Designing an antibody Fv against a PqqD family protein

The target is a PqqD family protein from unclassified Bacteroidota: MDKKYVRKKELLSSRMDNEIVMMHPESGKYFALNPVASRIWDLLETPHNLNELIEKLLKEFDVSEETCCKEVSAFLKEMSEKKLVVISEQG

The starting heavy chain (HC) and light chain (LC), each numbered sequentially: VH: QVQLQQSGAELVKPGASVKLSCTPSGFTITYSYMQWVKQRPEQGLEWIGRIFPGNGSTKYDPKFQGKATITADTSSNTAYLQLSSLTSEDTAVYYCASLYYFTILGERLEYWGQGTTVTVSS VL: DIEMTQSPSSLGVSVGEKVTMSCKSSQNVPVFFGVVYFLAWYQQKPGQSPKLLIYWNFFHESGVPDRFTGTGSGTDFTLTISSVKAEDLAVYYCQQRSGGLYTFGAGTKLELK

Predicted complex (target, then binder):
């Protein structure tokens, strides 16, 4: 069963070049997403599972599948723990 | 423990080219901006440019276009600065620096190398 | 082209003194959410690499003492050291990021009287 991830709606964000600056809604802290994280954020406007994200990122970035899987999984876990990305329910 | 190890000092002739390297330990450059900064003797800092190795994207200060070429090799985890058509104005210490911010809370990790001295002597 | 003007170029101080130094940009420094200014302050001690102190004008890099404070907005920014310690003797550089380009000021040298 593949988890699907989607970003929370209406988070405050702003873009410069290939980077996104965001405000965390509960803590009020600010952070920036690098180009890879920004691309994942864009993709998560609609639900994606891990394999779908990795497949698209491997086409755009010079990274091995093993490294991509490890890093994207860690990013999604952190974003989910901080309530910026949610896991879609199924059935 | 994170360190940015830069290549050793260079003594070169005018008109030559030189290629400096910067290899981090403790993180992959793929998700970091790798930047280069020039500092001439007894002078301030000048930003040269940066690369995002994950997609090869570069940005240069216009002052260094045609002088500097920034590249990276993700398989060796190394960023490079090539300086061409060297003159006495290129005599400086060259620093590499990295910014890794694959974090949510706006925390950023910025590391600097020890610098590489380039001396252009006629 | 963006210019960053720092003043004074050199400043003599005694340990324990409060000091301020100025950084002025030729153009408004990019800001998001009214708070996130793309302006940083760096410290460089003799013979050492630069060290980031303040990012986004108001935020401390890890391990930076509370005596360092960034303030300002628009084109005018200030670094304040509330009580100078001997270890703070260095050159201080401001830097902004705009359009993916980074621009350093010329620096302010902090020295003992």
């Amino acid at each position: 069963m593949d988890k699907k991830y989607v970003r929370k709606k209406e988070l405050l964000s702003s873009r410069m070049d290939n980077e996104i600056v965001m405000m965390h809604p509960e803590s009020g802290k600010y952070f920036a997403l690098n180009p890879v994280a920004s691309r994942i954020w864009d993709l998560l406007e609609t639900p994606h599972n891990l394999n779908e994200l990795i497949e698209k990122l491997l086409k755009e970035f010079d990274v091995s599948e093993e490294t991509c899987c490890k890093e994207v999984s860690a990013f999604l876990k952190e974003m989910s723990e901080k309530k910026l990305v949610v896991i879609s329910e199924q059935g | 423990q994170v360190q940015l190890q830069q290549s050793g000092a260079e003594l070169v002739k005018p008109g030559a080219s030189v290629k400096l390297s910067c290899t981090p330990s403790g993180f992959t450059i793929t998700y970091s901006y790798m930047q280069w900064v020039k500092q001439r003797p007894e002078q301030g800092l000048e930003w040269i440019g940066r690369i995002f190795p994950g997609n090869g994207s570069t940005k240069y200060d216009p002052k260094f276009q045609g002088k500097a070429t920034i590249t990276a090799d993700t398989s060796s985890n190394t960023a490079y600065l090539q300086l061409s058509s060297l003159t006495s104005e290129d005599t400086a210490v060259y620093y590499c620096a990295s910014l890794y911010y694959f974090t949510i809370l706006g925390e950023r990790l910025e590391y600097w190398g020890q610098g590489t001295t380039v001396t252009v002597s006629s | 082209d963006i210019e960053m003007t720092q003043s004074p170029s050199s400043l003599g101080v005694s340990v324990g003194e409060k000091v301020t130094m100025s950084c002025k940009s030729s153009q408004n420094v990019p800001v998001f959410f009214g708070v996130v200014y793309f302006l940083a302050w760096y410290q460089q001690k003799p013979g050492q690499s630069p060290k980031l102190l303040i990012y986004w004008n108001f935020f401390h890099e890890s391990g930076v003492p509370d005596r360092f404070t960034g303030t300002g907005s628009g084109t005018d920014f200030t670094l304040t050291i509330s009580s100078v310690k001997a270890e703070d003797l260095a050159v201080y550089y401001c830097q902004q990021r705009s359009g993916g380009l980074y621009t350093f000021g010329a620096g302010t040298k902090l020295e003992l009287k």

All structures and binding outcomes here come from computational prediction, not from measurement.

1. HC F102 grazes target N34, and HC G106 lies just within reach of target F31 and A32. What do the replacements HC F102L and HC G106F do?

Result: Predicted affinity is essentially unchanged, and the starting design remains the parent sequence. HC F106 packs against target F31 and K82, while HC L102 finds no steady partner and HC I104 loses target E78. Gains and losses may cancel.

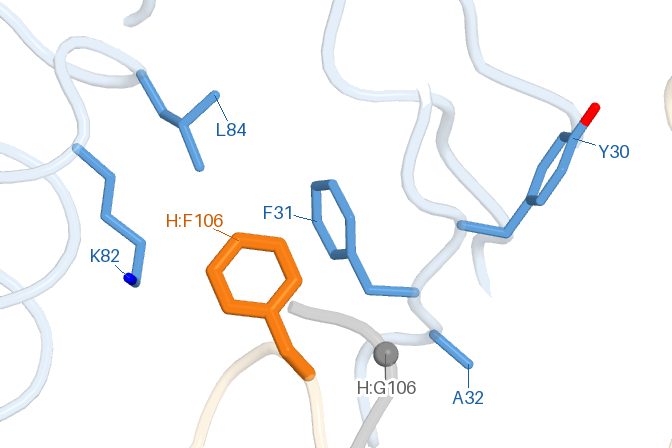
HC G106F near target F31, A32 and K82, with the old side chain gray, the new one orange and target residues blue. In every panel, a dashed line is a polar contact in that particular model; the text goes by what most predictions agree on, which may be fewer bonds.

2. HC Y100 has no lasting contact with the target, and HC F102 only brushes target N34. How does the polar pair HC Y100R and HC F102N fare?

Result: It ranks level with the parent sequence and is not kept. Neither new side chain engages the target, which probably explains the indifference.

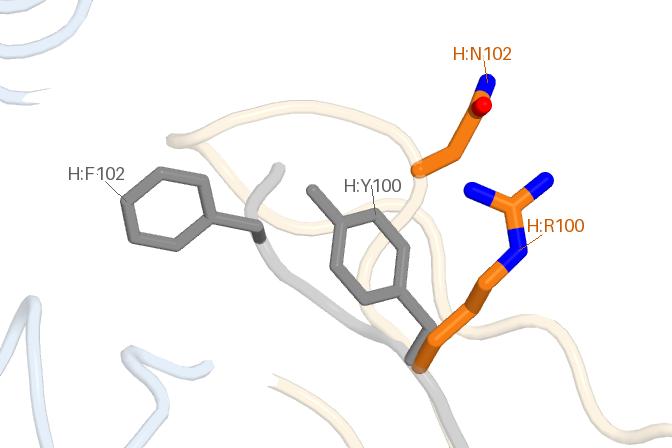
HC Y100R and HC F102N, with the old binder overlaid on the new pose and no target residue near enough to draw.

3. HC I104 rests on target E78 and M79, and LC G99 skims target D17. What follows from HC I104K with LC G99S?

Result: Binding is predicted to be about the same, so the parent sequence stays. HC K104 trades packing for a backbone hydrogen bond to target E78, with no salt bridge, and LC S99 remains peripheral.

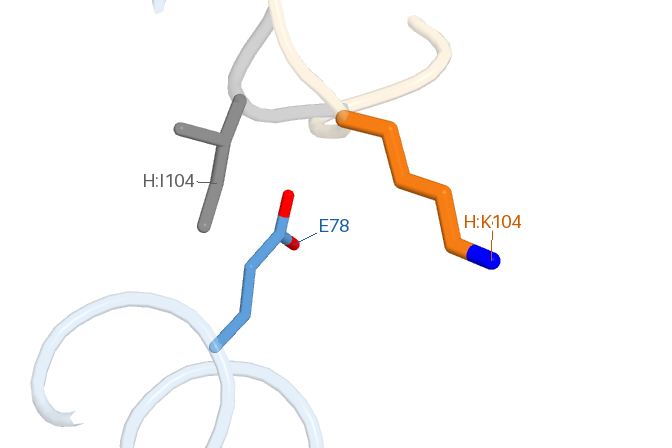
HC I104K beside target E78, with the old binder overlaid on the new pose.

4. HC Y31, in CDR-H1, makes a backbone hydrogen bond to target N34 and packs on V36 and E71. HC G106 grazes target F31 and A32. What is the effect of HC Y31F with HC G106S?

Result: Predicted affinity is higher, and this becomes the parent sequence. HC F31 keeps the tyrosine's contacts and adds target V63, while HC S106 lightly touches target K29, Y30 and F31. A ring without a hydroxyl may sit better among valines, but this step cannot separate the replacements.

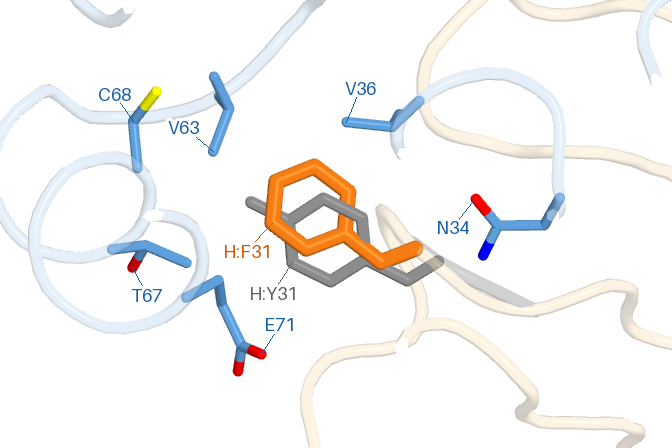
HC Y31F among target N34, V36, V63 and E71.

5. HC G54, in CDR-H2, hydrogen-bonds to target D62, backbone to backbone. HC S106 sits at the edge of target K29, Y30 and F31. How do HC G54R and HC S106V compare?

Result: The pair ranks far lower and is dropped. The complex cannot be modelled with confidence, so there are no reliable contacts to interpret. Arginine may obstruct the close backbone approach, though valine could also contribute.

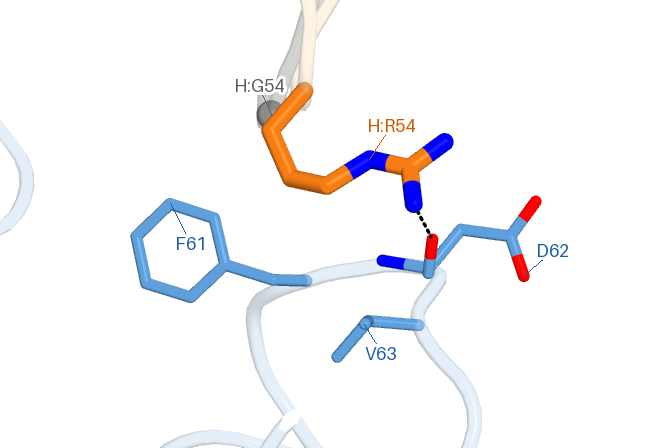
HC G54R near target F61, D62 and V63.

6. HC T30 packs against target V63. What happens with the larger side chain of HC T30Y?

Result: The variant is predicted to bind worse and is set aside. Tyrosine touches target D62 and T67 as well as V63, so the contacts alone do not explain the decline. Its bulk may be awkward beside this target loop.

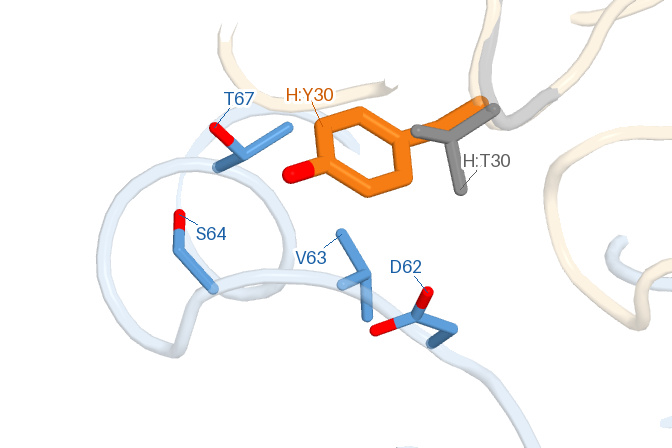
HC T30Y next to target D62, V63 and T67.

7. In the current parent sequence, HC F102 of CDR-H3 packs on target V36, A37, I40, E71, V72 and F75. What does HC F102L do alone?

Result: The ranking hardly moves, and phenylalanine stays. Leucine merely brushes target E71, and the contacts do not show why losing so much packing costs so little.

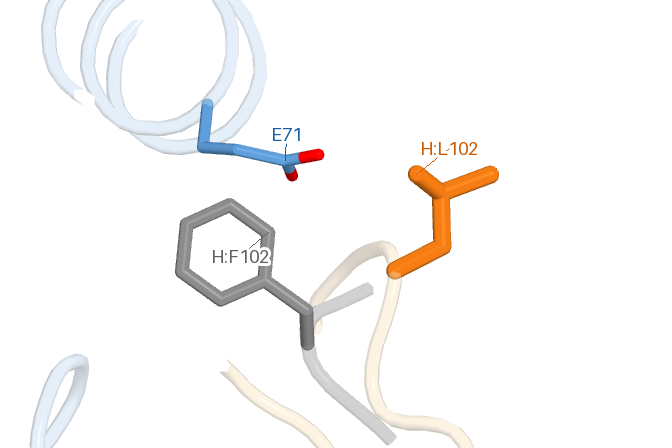
HC F102L near target E71, with the old binder overlaid on the new pose.

8. HC F52 lies against target N34, P35 and V36. HC I104 packs on target F31, M79 and L84, with a backbone hydrogen bond to E78. How do HC F52P and HC I104P affect the complex?

Result: They are computed to be strongly unfavorable and are discarded. HC P52 loses hold of the target, and HC P104 packs only on target K82. Although HC P53 reaches target P35 and V36, the hydrogen bonds from HC Y33 to target E19 and HC G54 to target D62 disappear. Proline restricts the backbone, so either replacement could distort its loop.

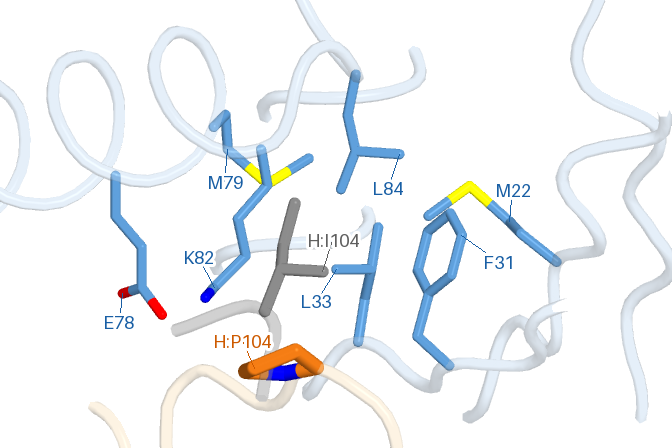
HC I104P with target F31, E78, M79, K82 and L84.

9. HC T103, in CDR-H3, makes only glancing contact with target A32 and E78. What does HC T103M change?

Result: Predicted affinity rises, and methionine joins the parent sequence. It packs on target L33, F75, E78 and L84, while HC F31 gains target F61. The long, flexible side chain probably fills a largely hydrophobic patch beyond threonine's reach.

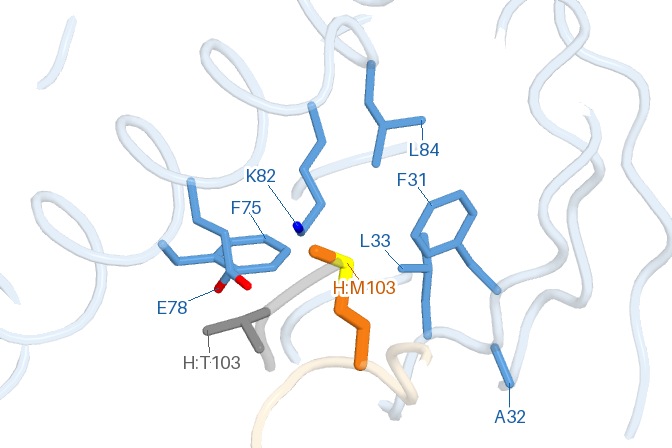
HC T103M among target L33, F75, E78 and L84, with the old binder overlaid on the new pose.

10. Next to HC M103, HC F102 has a backbone hydrogen bond with target N34 and packs on V36, A37, E71 and F75. How does HC F102L fare in this setting?

Result: It is computed to be neutral and is not adopted. Leucine retains the hydrogen bond and the packing on target E71 and F75, which suggests that the ring is dispensable.

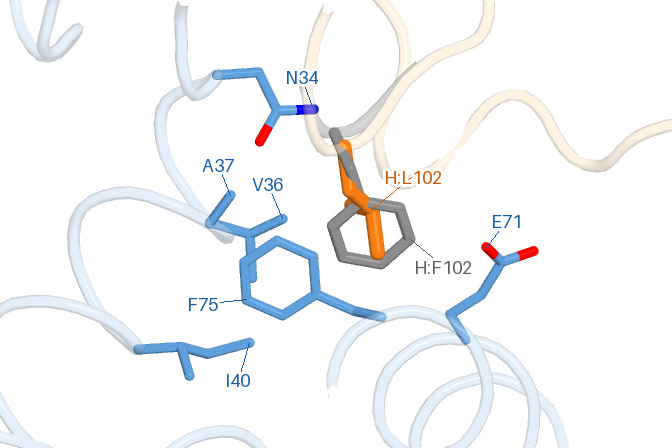
HC F102L with target N34, V36, A37, E71 and F75.

11. HC T30 touches target V63, and LC W56 spreads across target Y30, F31 and A32. What comes of HC T30W with LC W56Y?

Result: Predicted affinity is much lower, and the parent sequence stands. HC W30 packs on target V36, V63, C68 and E71, apparently displacing HC F31, which leaves target F61, V63 and E71 for F75. LC Y56 only grazes target E19 and A32. Crowding on the heavy chain, lost packing on the light chain, or both may be responsible.

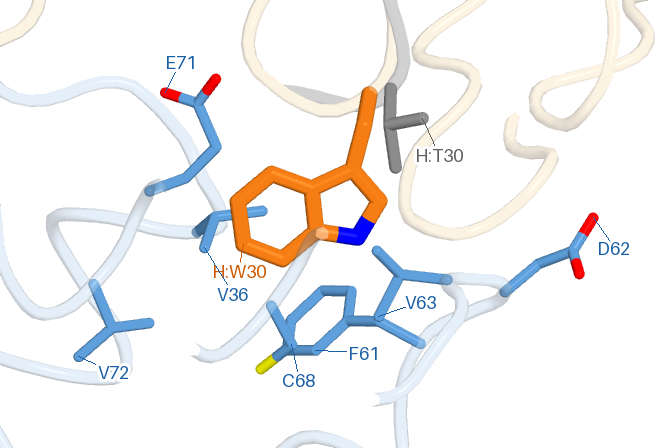
HC T30W among target V36, V63, C68 and E71.

12. HC G54 pairs with the backbone of target D62, and LC F38 packs on target M16 and V21. What do HC G54N and LC F38K do together?

Result: This variant ranks much lower and is rejected. HC N54 packs on target F61 but loses the hydrogen bond, and HC F52 and N55 both lose target F61. LC K38 only skims target M16, D17 and E19. A disturbed CDR-H2 or a charge at a hydrophobic contact could each be costly.

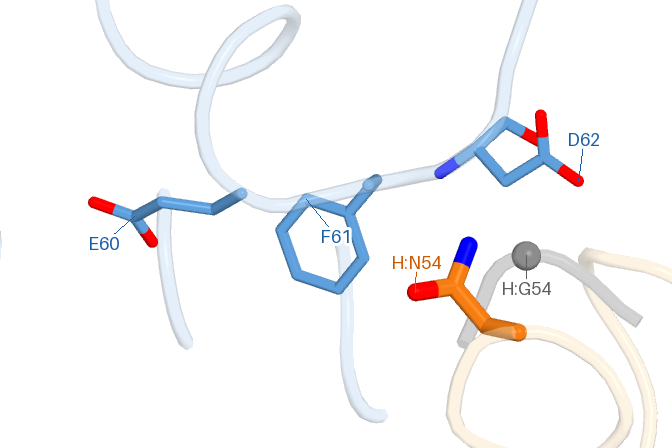
HC G54N near target E60, F61 and D62.

13. HC S32 has no stable target contact, while HC Y33 hydrogen-bonds to target E19 and packs on E19 and P35. How do HC S32R and HC Y33P perform?

Result: The pair is predicted to bind worse and is not carried forward. HC R32 forms a salt bridge with target E71, but HC P33 only brushes target N34. The bridge probably cannot repay the loss of tyrosine's hydrogen bond and packing.

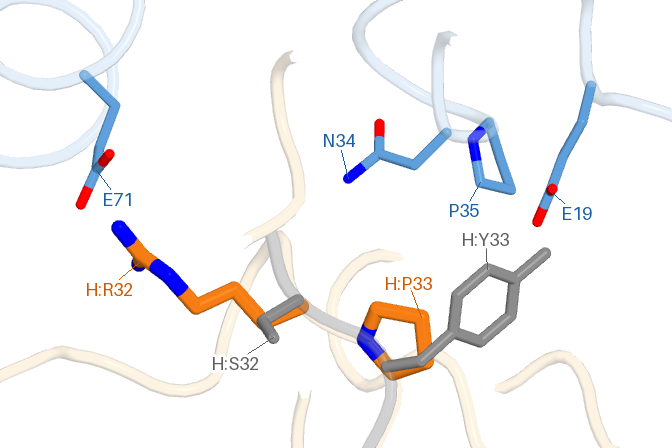
HC S32R and HC Y33P with target E19, N34, P35 and E71.

14. HC T30 packs on target V63. HC F102 contacts target V36, A37, E71 and F75 and bonds to the N34 backbone. What is the effect of HC T30S with HC F102L?

Result: The design ranks higher, and both replacements enter the parent sequence. HC S30 keeps target V63 and adds a hydrogen bond to the D62 backbone, while HC L102 preserves phenylalanine's contacts. HC T74 gains packing on target D62, and HC F31 exchanges target F61 for C68. Since HC F102L alone is neutral in step 10, the small polar serine probably matters, by itself or together with leucine.

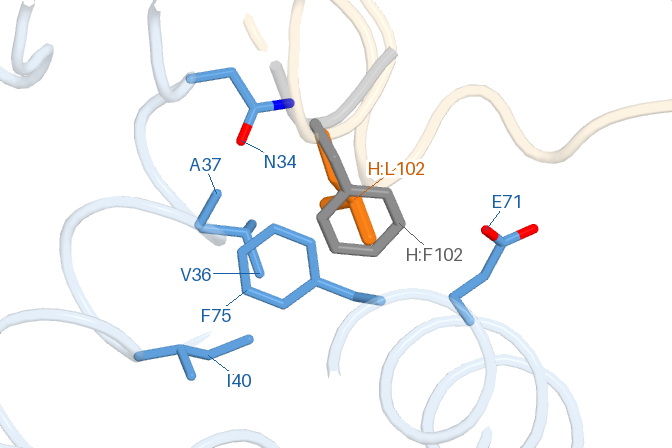
HC F102L among target N34, V36, A37, E71 and F75.

15. HC G54 still holds the backbone of target D62, in an acidic stretch that includes E60. What does HC G54K do alone?

Result: Predicted affinity falls sharply, so glycine stays. Lysine packs on target E60 and F61 without a salt bridge, and the backbone hydrogen bond is gone. HC F52 loses target N34, HC N55 loses target F61, and HC L102 loses target V36. With steps 5 and 12, this suggests that the close fit depends on glycine's small size or backbone freedom.

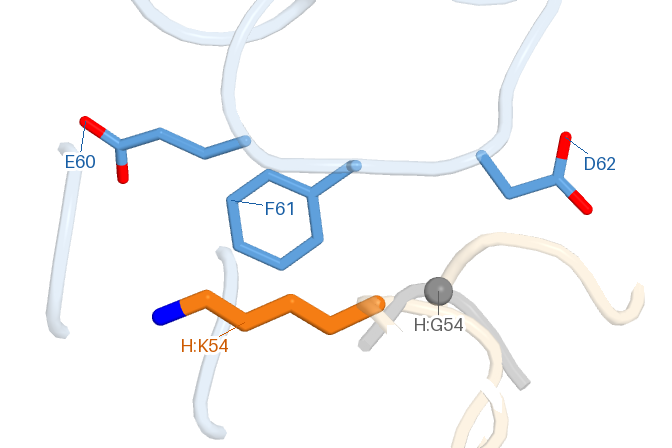
HC G54K beside target E60, F61 and D62.

The best design comes from step 14. It carries HC T30S, Y31F, F102L, T103M and G106S, has a confidently modelled interface, and is predicted to bind far better than the start: VH: QVQLQQSGAELVKPGASVKLSCTPSGFTISFSYMQWVKQRPEQGLEWIGRIFPGNGSTKYDPKFQGKATITADTSSNTAYLQLSSLTSEDTAVYYCASLYYLMILSERLEYWGQGTTVTVSS VL: DIEMTQSPSSLGVSVGEKVTMSCKSSQNVPVFFGVVYFLAWYQQKPGQSPKLLIYWNFFHESGVPDRFTGTGSGTDFTLTISSVKAEDLAVYYCQQRSGGLYTFGAGTKLELK

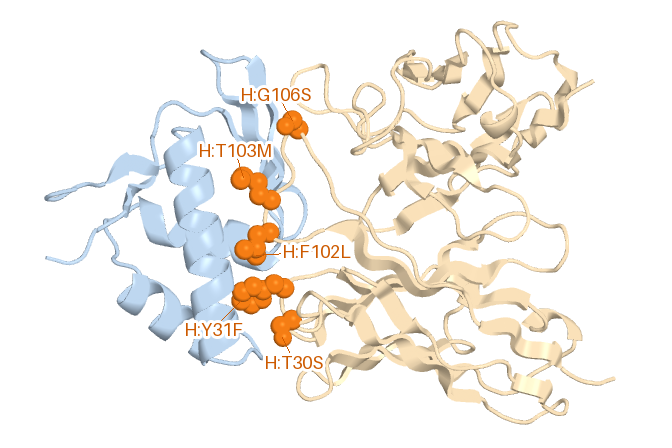
The whole final complex, with the target pale blue, the binder pale orange and side chains that differ from the start as orange spheres.

The predictions favor a close backbone fit at target D62, with glycine at HC 54 and a small hydrogen-bonding residue at HC 30. They also favor hydrophobic packing: phenylalanine at HC 31 against target V36 and V63, leucine or phenylalanine at HC 102 near V36 and F75, and methionine at HC 103 against L33 and F75.

The best model keeps HC Y33 bonded to target E19, HC F52 on target P35 and V36, LC F38 on target M16 and V21, and LC W56 across target Y30 to A32. These were replaced only in pairs, so their individual importance is uncertain. LC F32 and F33 on the target's strands, and the salt bridge from LC R97 to target E19, are present at both start and finish but untested.

The predictions argue against bulky aromatics at HC 30, the larger side chains tried at HC 54, and prolines in place of contacting loop residues. No variant that adds a positive charge ranks higher, even near the target's acidic residues.